The target is the DNA repair protein RecN from Sphaerochaeta sp.

Target sequence: MLRSKRREAAQRLQREVEERLKSLGMKEARFSILFQEIEPGPSGADEVSFAICANPGLPMRSIKDVASGGELSRIMLAVKTSLAESDSIPTLIFDEVDAGIGGSVALSVAQQLVHLGRTHQVIVITHLASIASKADTQFVVSKDIRNQMSYSTIRIVKGSERQKEIARMLSGDDNSPESLEHAKKLLQETP

Starting minibinder: DEERLYVVVFTANKGVEYVGSEVSYDEDDDEYSVVLILKTKYEDGSETYTRIELTFRRSRRRRRR

This is the structural model for those sequences.
Amino acid sequence: MLRSKRREAAQRLQREVEERLKSLGMKEARFSILFQEIEPGPSGADEVSFAICANPGLPMRSIKDVASGGELSRIMLAVKTSLAESDSIPTLIFDEVDAGIGGSVALSVAQQLVHLGRTHQVIVITHLASIASKADTQFVVSKDIRNQMSYSTIRIVKGSERQKEIARMLSGDDNSPESLEHAKKLLQETP
Amino acid sequence: DEERLYVVVFTANKGVEYVGSEVSYDEDDDEYSVVLILKTKYEDGSETYTRIELTFRRSRRRRRR
């Protein structure tokens, strides 16, 4: 009975993940959940692995073996979003989720990140204004050179400073009236 | 100015406050190490501090574009 219910839940999860992957730019992907039996322990009882086939006709493979970093990150976004209500981990980190995408796919990524943020603290490294503008907090990481020494810094940007950074993400020019106006519109469209 | 990275946070929890950070860059691996220290205040008045470590790289191995 327990194994049957777990397999039914896995089938529902597989379908939901595949649907989310379509909106994240992976329309041909097939996704599968593989259970590996392990003894129950302090850290948990289940070990799960994920397999994907990006193109029809290719064999299913572990996502670690076949997906690019950006595709892997988007697959994990789809999985974590599908599991959001049952996931006990409070903080999630995504890197490269924006790699190789733009336009409507970037918007879909941003929308899923907003949704996941309702139940988790979601931290994302991004270069896309369409994603960053939807976030609640934005940090800038940059190099600084003082007294001929190089060091890295991180700071929060808010208000007009955030608008300038969003404008920079759009065009590389944080002083152009057109870029600043575009950045303002993006920030005003936050849910 | 030319090599800025952006870290963004999505959360509906308004009781979260950023209270500290550390960052370093490893040139050999083209990799940032970022630590964020967050304070979360709950409705019962209790507070927790969370140390979040990020390690991420600028995909130097994908240098084709």
């Amino acid at each position: 009975m327990l194994r049957s219910k777990r397999r039914e839940a896995a089938q529902r999860l597989q379908r939901e993940v595949e649907e989310r992957l379509k909106s994240l730019g992976m329309k041909e992907a097939r996704f599968s959940i593989l259970f590996q039996e392990i003894e129950p322990g302090p850290s948990g009882a289940d070990e799960v692995s994920f397999a994907i086939c990006a193109n029809p006709g290719l064999p299913m493979r572990s996502i670690k073996d076949v997906a690019s970093g950006g595709e892997l990150s988007r697959i994990m976004l789809a999985v974590k979003t599908s599991l959001a209500e049952s996931d006990s981990i409070p903080t999630l980190i995504f890197d490269e989720v924006d790699a190789g995408i733009g336009g409507s796919v970037a918007l879909s990524v941003a929308q899923q990140l907003v949704h996941l943020g309702r139940t988790h603290q979601v931290i994302v490294i991004t270069h896309l204004a369409s994603i960053a503008s939807k976030a609640d907090t934005q940090f800038v990481v940059s190099k600084d050179i003082r007294n001929q020494m190089s060091y890295s810094t991180i700071r929060i940007v808010k208000g007009s400073e955030r608008q300038k950074e969003i404008a920079r993400m759009l065009s590389g020019d944080d002083n152009s009236p057109e870029s600043l106006e575009h950045a303002k519109k993006l920030l005003q469209e936050t849910p | 100015d030319e090599e800025r990275l952006y870290v963004v946070v999505f959360t509906a929890n308004k009781g979260v406050e950023y209270v500290g950070s550390e960052v370093s860059y490893d040139e050999d691996d083209d990799e940032y190490s970022v630590v964020l220290i967050l304070k979360t205040k709950y409705e019962d008045g209790s507070e927790t501090y969370t140390r979040i470590e990020l390690t991420f790289r600028r995909s130097r191995r994908r240098r084709r574009r």

All structures and changes in binding described here come from computer prediction, with none measured at the bench.

What does Tyr6Glu/Tyr25Ser/Leu36Glu do to the starting binder?

Result: The mutant is a poorer predicted binder and is dropped. It has no reliable placement on the target. In the starting design, Tyr6 packs against target Val140 and Met169 and hydrogen-bonds to Glu165, while binder Tyr25 and Leu36 meet target Lys143 and Phe139. Replacing three bulky side chains with polar ones probably sacrifices too much packing.

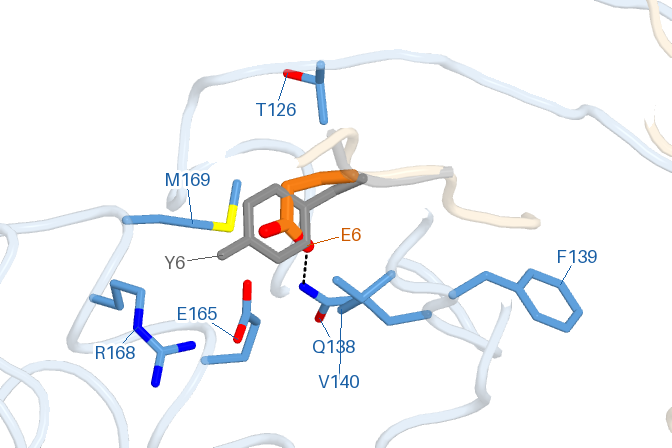
Tyr6Glu near target Val140, Glu165 and Met169, with the old side chain gray, the new one orange and target residues blue. The close-ups each come from a single predicted structure, whose polar contacts are dashed; the text goes by what most predictions agree on, which may be fewer bonds.

How does Glu3Gln/Leu36Met, in the binder's first and third strands, compare with the start?

Result: Computed binding goes up, making this the best design so far. Binder position 3, previously at the fringe, now forms a backbone hydrogen bond with target Lys143. Met36 retains leucine's contact with target Phe139 and also reaches Ile154, plausibly because it is longer and more flexible. Either mutation could be responsible.

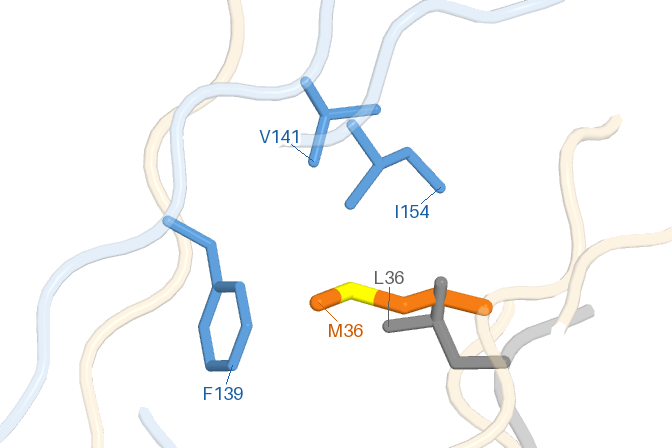
Leu36Met with target Phe139, Val141 and Ile154, the old binder overlaid on the new pose.

What follows from Tyr18Ser/Thr50Val, in the second and fourth strands?

Result: The modelled interface deteriorates sharply, and the mutant is discarded. Binder Tyr18 lay against target Ile154, whereas the small serine touches Phe139. Binder Thr50 packed against target Ile93 and Ile123, but valine makes no lasting contact despite being more hydrophobic. Thinner coverage of these isoleucines may explain the loss.

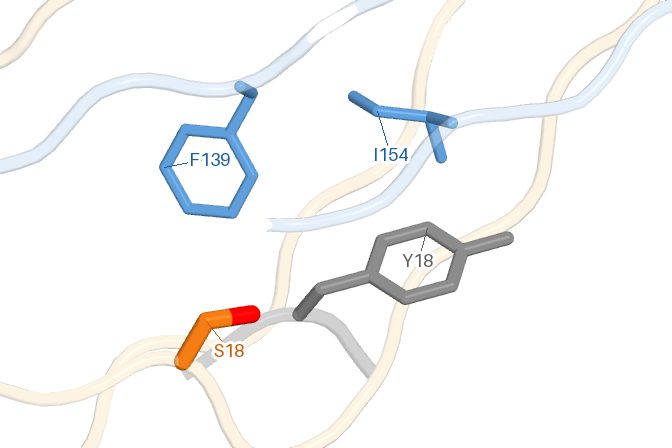
Tyr18Ser beside target Phe139 and Ile154.

How does the binder respond to Val9Thr/Arg62Asn?

Result: It is much less likely to bind, by the model, so neither mutation is kept. No dependable pose emerges. Binder Val9 had backbone hydrogen bonds to target Asp136 and Thr137, while Arg62, in the binder's tail, had no consistent contact. Suspicion therefore falls on the new hydroxyl at position 9, though it is not tested alone.

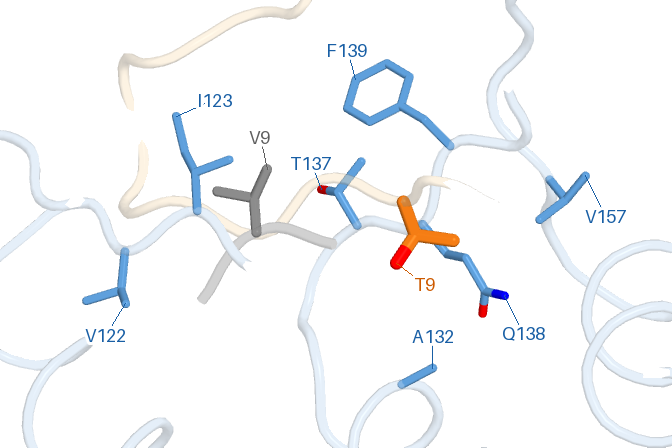
Val9Thr overlaid on the earlier design's pose, near target Ile123, Thr137 and Phe139.

Where does Glu2Met/Tyr6His/Tyr42Phe leave the complex?

Result: These mutations are predicted to destabilize it and are set aside. Binder Met2 gains packing against target Lys143 and Asp144 but gives up glutamate's hydrogen bond to Ser142. Binder His6 packs as tyrosine did, without its hydrogen bond to target Glu165. Position 42 stays peripheral. The two missing bonds may outweigh the added packing.

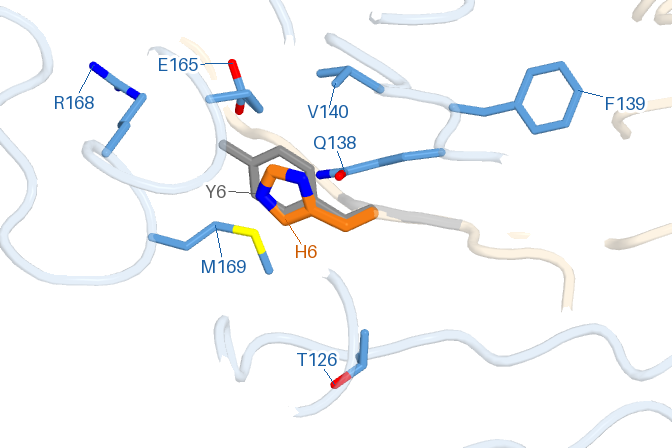
Tyr6His among target Val140, Glu165, Arg168 and Met169.

What happens when Asp1Gly/Arg4Tyr/Val23Glu replaces two charged residues and adds a charge elsewhere?

Result: The modelled interface improves, and this becomes the best design so far. Binder Glu23, where valine hardly reached the target, forms a salt bridge with Lys143, hydrogen-bonds to Ser152 and packs against Tyr151. Binder Tyr4 gives up arginine's salt bridge to target Glu165, but packs against Val140, Ser142 and Arg168 without placing a positive charge beside Arg155 and Arg168. Together these gains seem to outweigh the losses, which include binder Asp1's salt bridge to target Arg146.

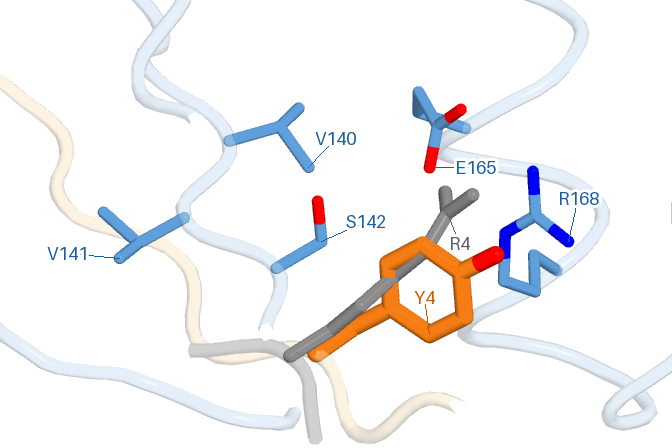
Arg4Tyr beside target Val140, Ser142, Glu165 and Arg168.

What is the effect of Tyr6Asp/Tyr18Phe?

Result: Computed binding is essentially unchanged, and the best design so far stays. Binder Asp6 loses packing against target Val140 and sits near the like-charged Glu165, but gains a salt bridge to Arg168 and a hydrogen bond to Gln138. Binder Phe18 touches target Phe139 as well as Ile154. Gains and losses apparently cancel, so position 6 need not always be aromatic.

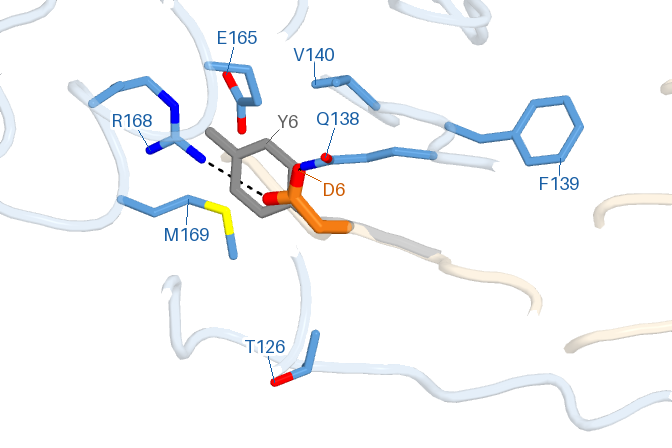
Tyr6Asp near target Gln138, Glu165, Arg168 and Met169.

How does the third strand take Tyr32Gln/Val34Ala/Leu38Tyr?

Result: The mutant is a far poorer predicted binder and is not retained. Binder position 32 keeps target Lys143 but loses Ile145 and Gln148. Binder position 34 moves from target Ser152 to Ile154, and position 38 from Phe139 to Gln121. The whole binder shifts, suggesting that two smaller side chains and one larger one spoil the fit of this face.

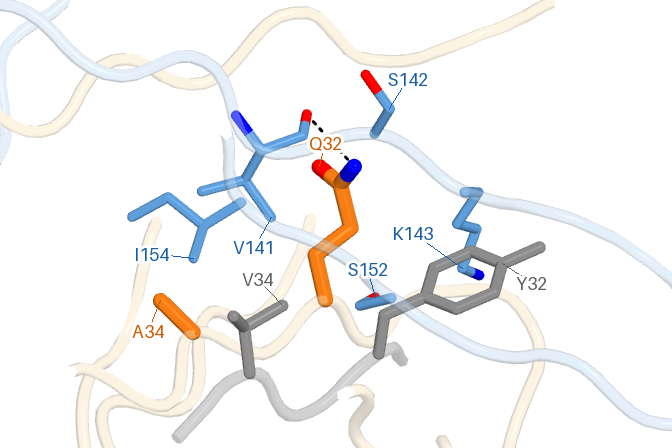
Tyr32Gln and Val34Ala near target Lys143, Ser152 and Ile154, the old binder overlaid on the new pose.

What does the model make of Val7Gln/Phe10Tyr/Tyr25Phe?

Result: Computed binding drops steeply, and the mutations are abandoned. The mutant cannot be placed with confidence. Binder Val7 paired with the backbone of target Phe139, and binder Phe10 nestled among target Leu113, Val114, Val124, Ile131, Lys134 and Ala135. Added polarity at these sites is a likelier cause than the change at the binder's marginal Tyr25.

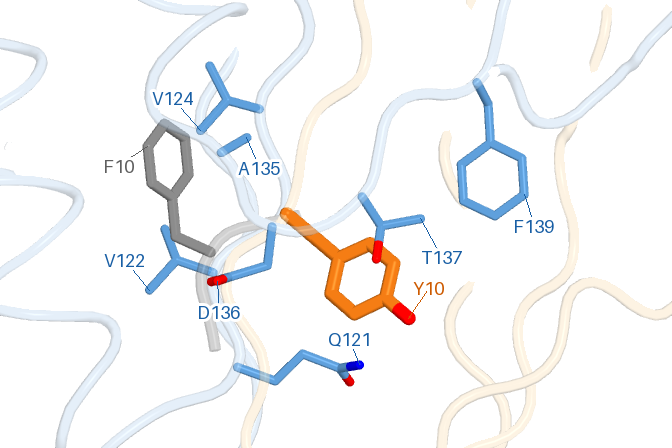
Phe10Tyr overlaid on the earlier design's pose, near target Val122, Val124 and Ala135.

And Val7Met/Phe10Gln, at two of the same positions?

Result: This pair is predicted to destabilize the complex greatly and is rejected. Again no convincing pose appears. Glutamine at binder position 10 would bring an amide into a largely nonpolar pocket, and methionine lacks the branching that suits valine to a strand. Either could contribute.

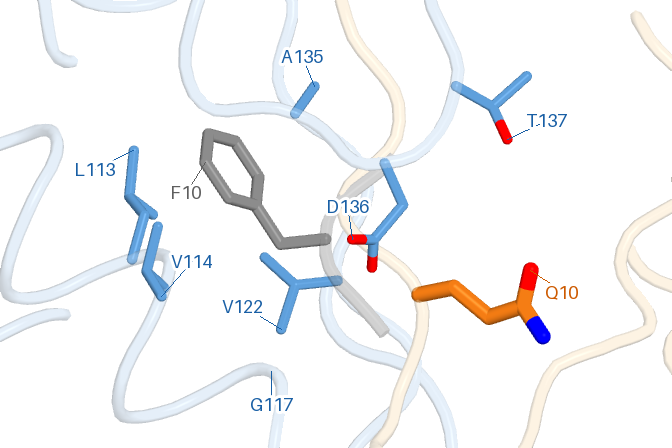
Phe10Gln near target Leu113, Val114, Val122 and Ala135.

What comes of Glu23Asp/Leu54Phe, which preserves charge and hydrophobic character?

Result: The modelled interface deteriorates markedly, so the best design so far stands. The binder's shorter Asp23 keeps the salt bridge to target Lys143 but loses Tyr151 and the hydrogen bond to Ser152's side chain. Binder Phe54 touches target Ile125 but, unlike leucine, misses Val141. Length and shape appear to matter even within a chemical class.

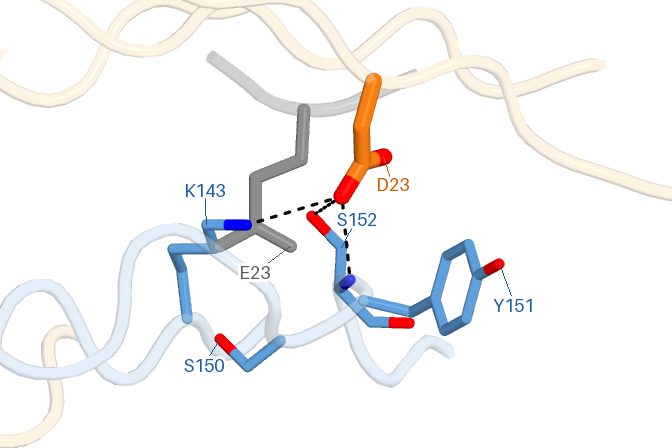
Glu23Asp beside target Lys143, Tyr151 and Ser152.

How does Phe10Tyr/Leu54Arg fare?

Result: The mutant is far less likely to bind, by the model, and is left behind. Binder Tyr10 stays in the pocket, hydrogen-bonding to the backbone of target Ile131 instead of packing against it. Binder Arg54 exchanges packing on target Ile125 and Val141 for a salt bridge to Asp95. The new bonds probably do not repay the cost of bringing polar groups into hydrophobic surroundings.

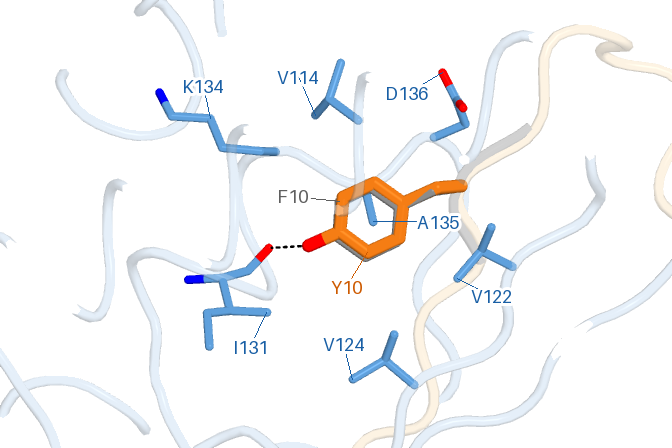
Phe10Tyr among target Val114, Val124, Ile131 and Ala135.

What does Tyr4Phe/Val7Ile/Glu23Ala do to binding?

Result: Computed binding falls a long way, and nothing is carried forward. Binder Ala23 cannot form glutamate's salt bridge or side-chain hydrogen bonds with target Lys143 and Ser152. The start of the binder's first strand also slips by one residue: Phe4 now pairs with target Val141, and Glu2 replaces Gln3 opposite target Lys143. Binder Ile7 adds contact with target Val141, evidently without compensating.

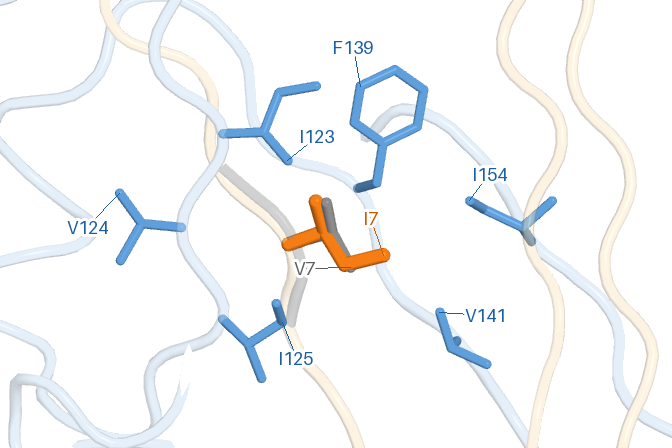
Val7Ile near target Ile125, Phe139 and Val141.

What about Val7Ile/Phe10Arg?

Result: This is a much poorer predicted binder and is also discarded. Binder Ile7 keeps its backbone pairing and packs against target Phe139. Binder Arg10 forms a salt bridge with target Asp136 but loses packing against Leu113, Val124, Ile131 and Ala135. The vacated pocket is the likeliest explanation, although isoleucine cannot be cleared.

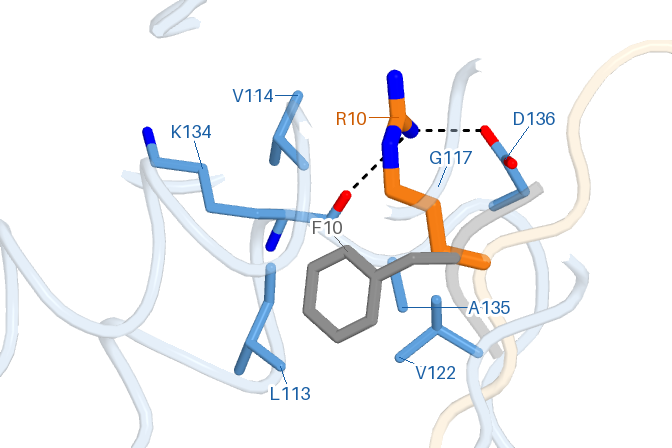
Phe10Arg near target Val114, Lys134 and Asp136.

What is the outcome of Ala12Pro/Thr48Glu, in a loop and the fourth strand?

Result: The pair is predicted to stabilize the complex and gives the new best design so far. Binder Pro12 packs against target Arg118, where alanine only grazed Gly117, and may stiffen the loop. Binder Glu48 reaches target Thr91 with a hydrogen bond that the shorter threonine did not make. Both extend the interface's rim, although binder Phe10 loses contact with target Ile131.

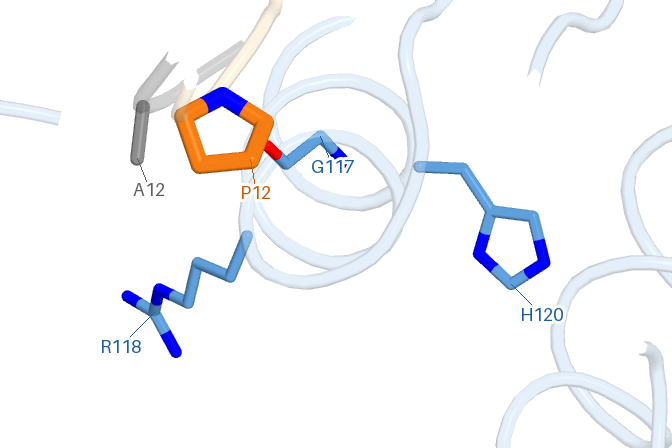
Ala12Pro beside target Gly117, Arg118 and His120.

How does Gly1Gln/Arg58Asn, near the binder's two ends, compare?

Result: The modelled interface is about as good as before, and the mutations are not adopted. Binder Gln1, like glycine, only brushes the target loop around Arg146. Binder Asn58 loses most of arginine's contact with target Ile145, apparently at little cost.

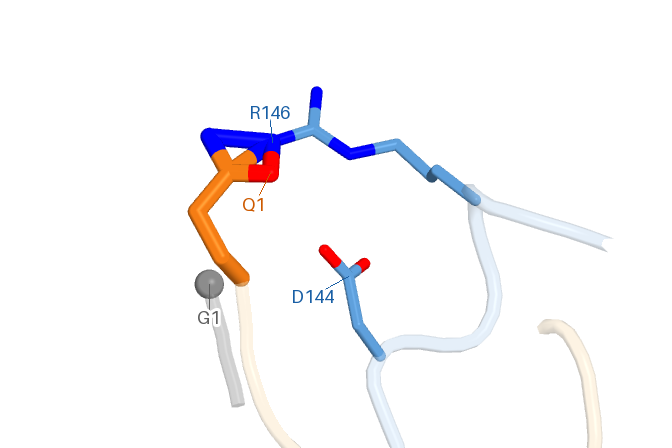
Gly1Gln near target Asp144 and Arg146.

The best design overall carries Asp1Gly/Glu3Gln/Arg4Tyr/Ala12Pro/Val23Glu/Leu36Met/Thr48Glu. It is a far better predicted binder than the start, with a confidently modelled interface.

Final sequence: GEQYLYVVVFTPNKGVEYVGSEESYDEDDDEYSVVMILKTKYEDGSEEYTRIELTFRRSRRRRRR

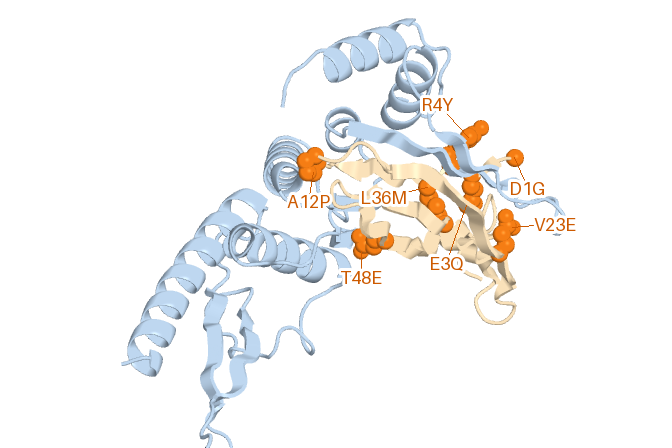
The final complex, with the target pale blue, the binder pale orange and side chains that differ from the start as orange spheres.

The predictions favor a binder whose first strand pairs with two target strands, Val122 to Thr126 and Asp136 to Lys143. Because mutations always came in groups, individual preferences remain inferences. Along that binder strand, the model favors valine at 7 and 9, and Phe10 in the pocket around target Leu113, Val114 and Val124. Tyr4 suits the surface by target Arg168, and Tyr6 suits that by Glu165, although aspartate at 6 was tolerated alongside Phe18.

On the binder's other strands, the predictions favor aromatic rings at 18 and 32, Met36 and Leu38 against target Phe139, Thr50 against Ile93 and Ile123, and Leu54 against Ile125 and Val141. At the edges, they favor Glu23 reaching target Lys143 and Ser152, Glu48 reaching Thr91, and Pro12 beside Arg118. They argue against polar side chains at binder positions 9 and 10, shortening residue 23, and trading hydrophobic packing at 10 or 54 for a salt bridge.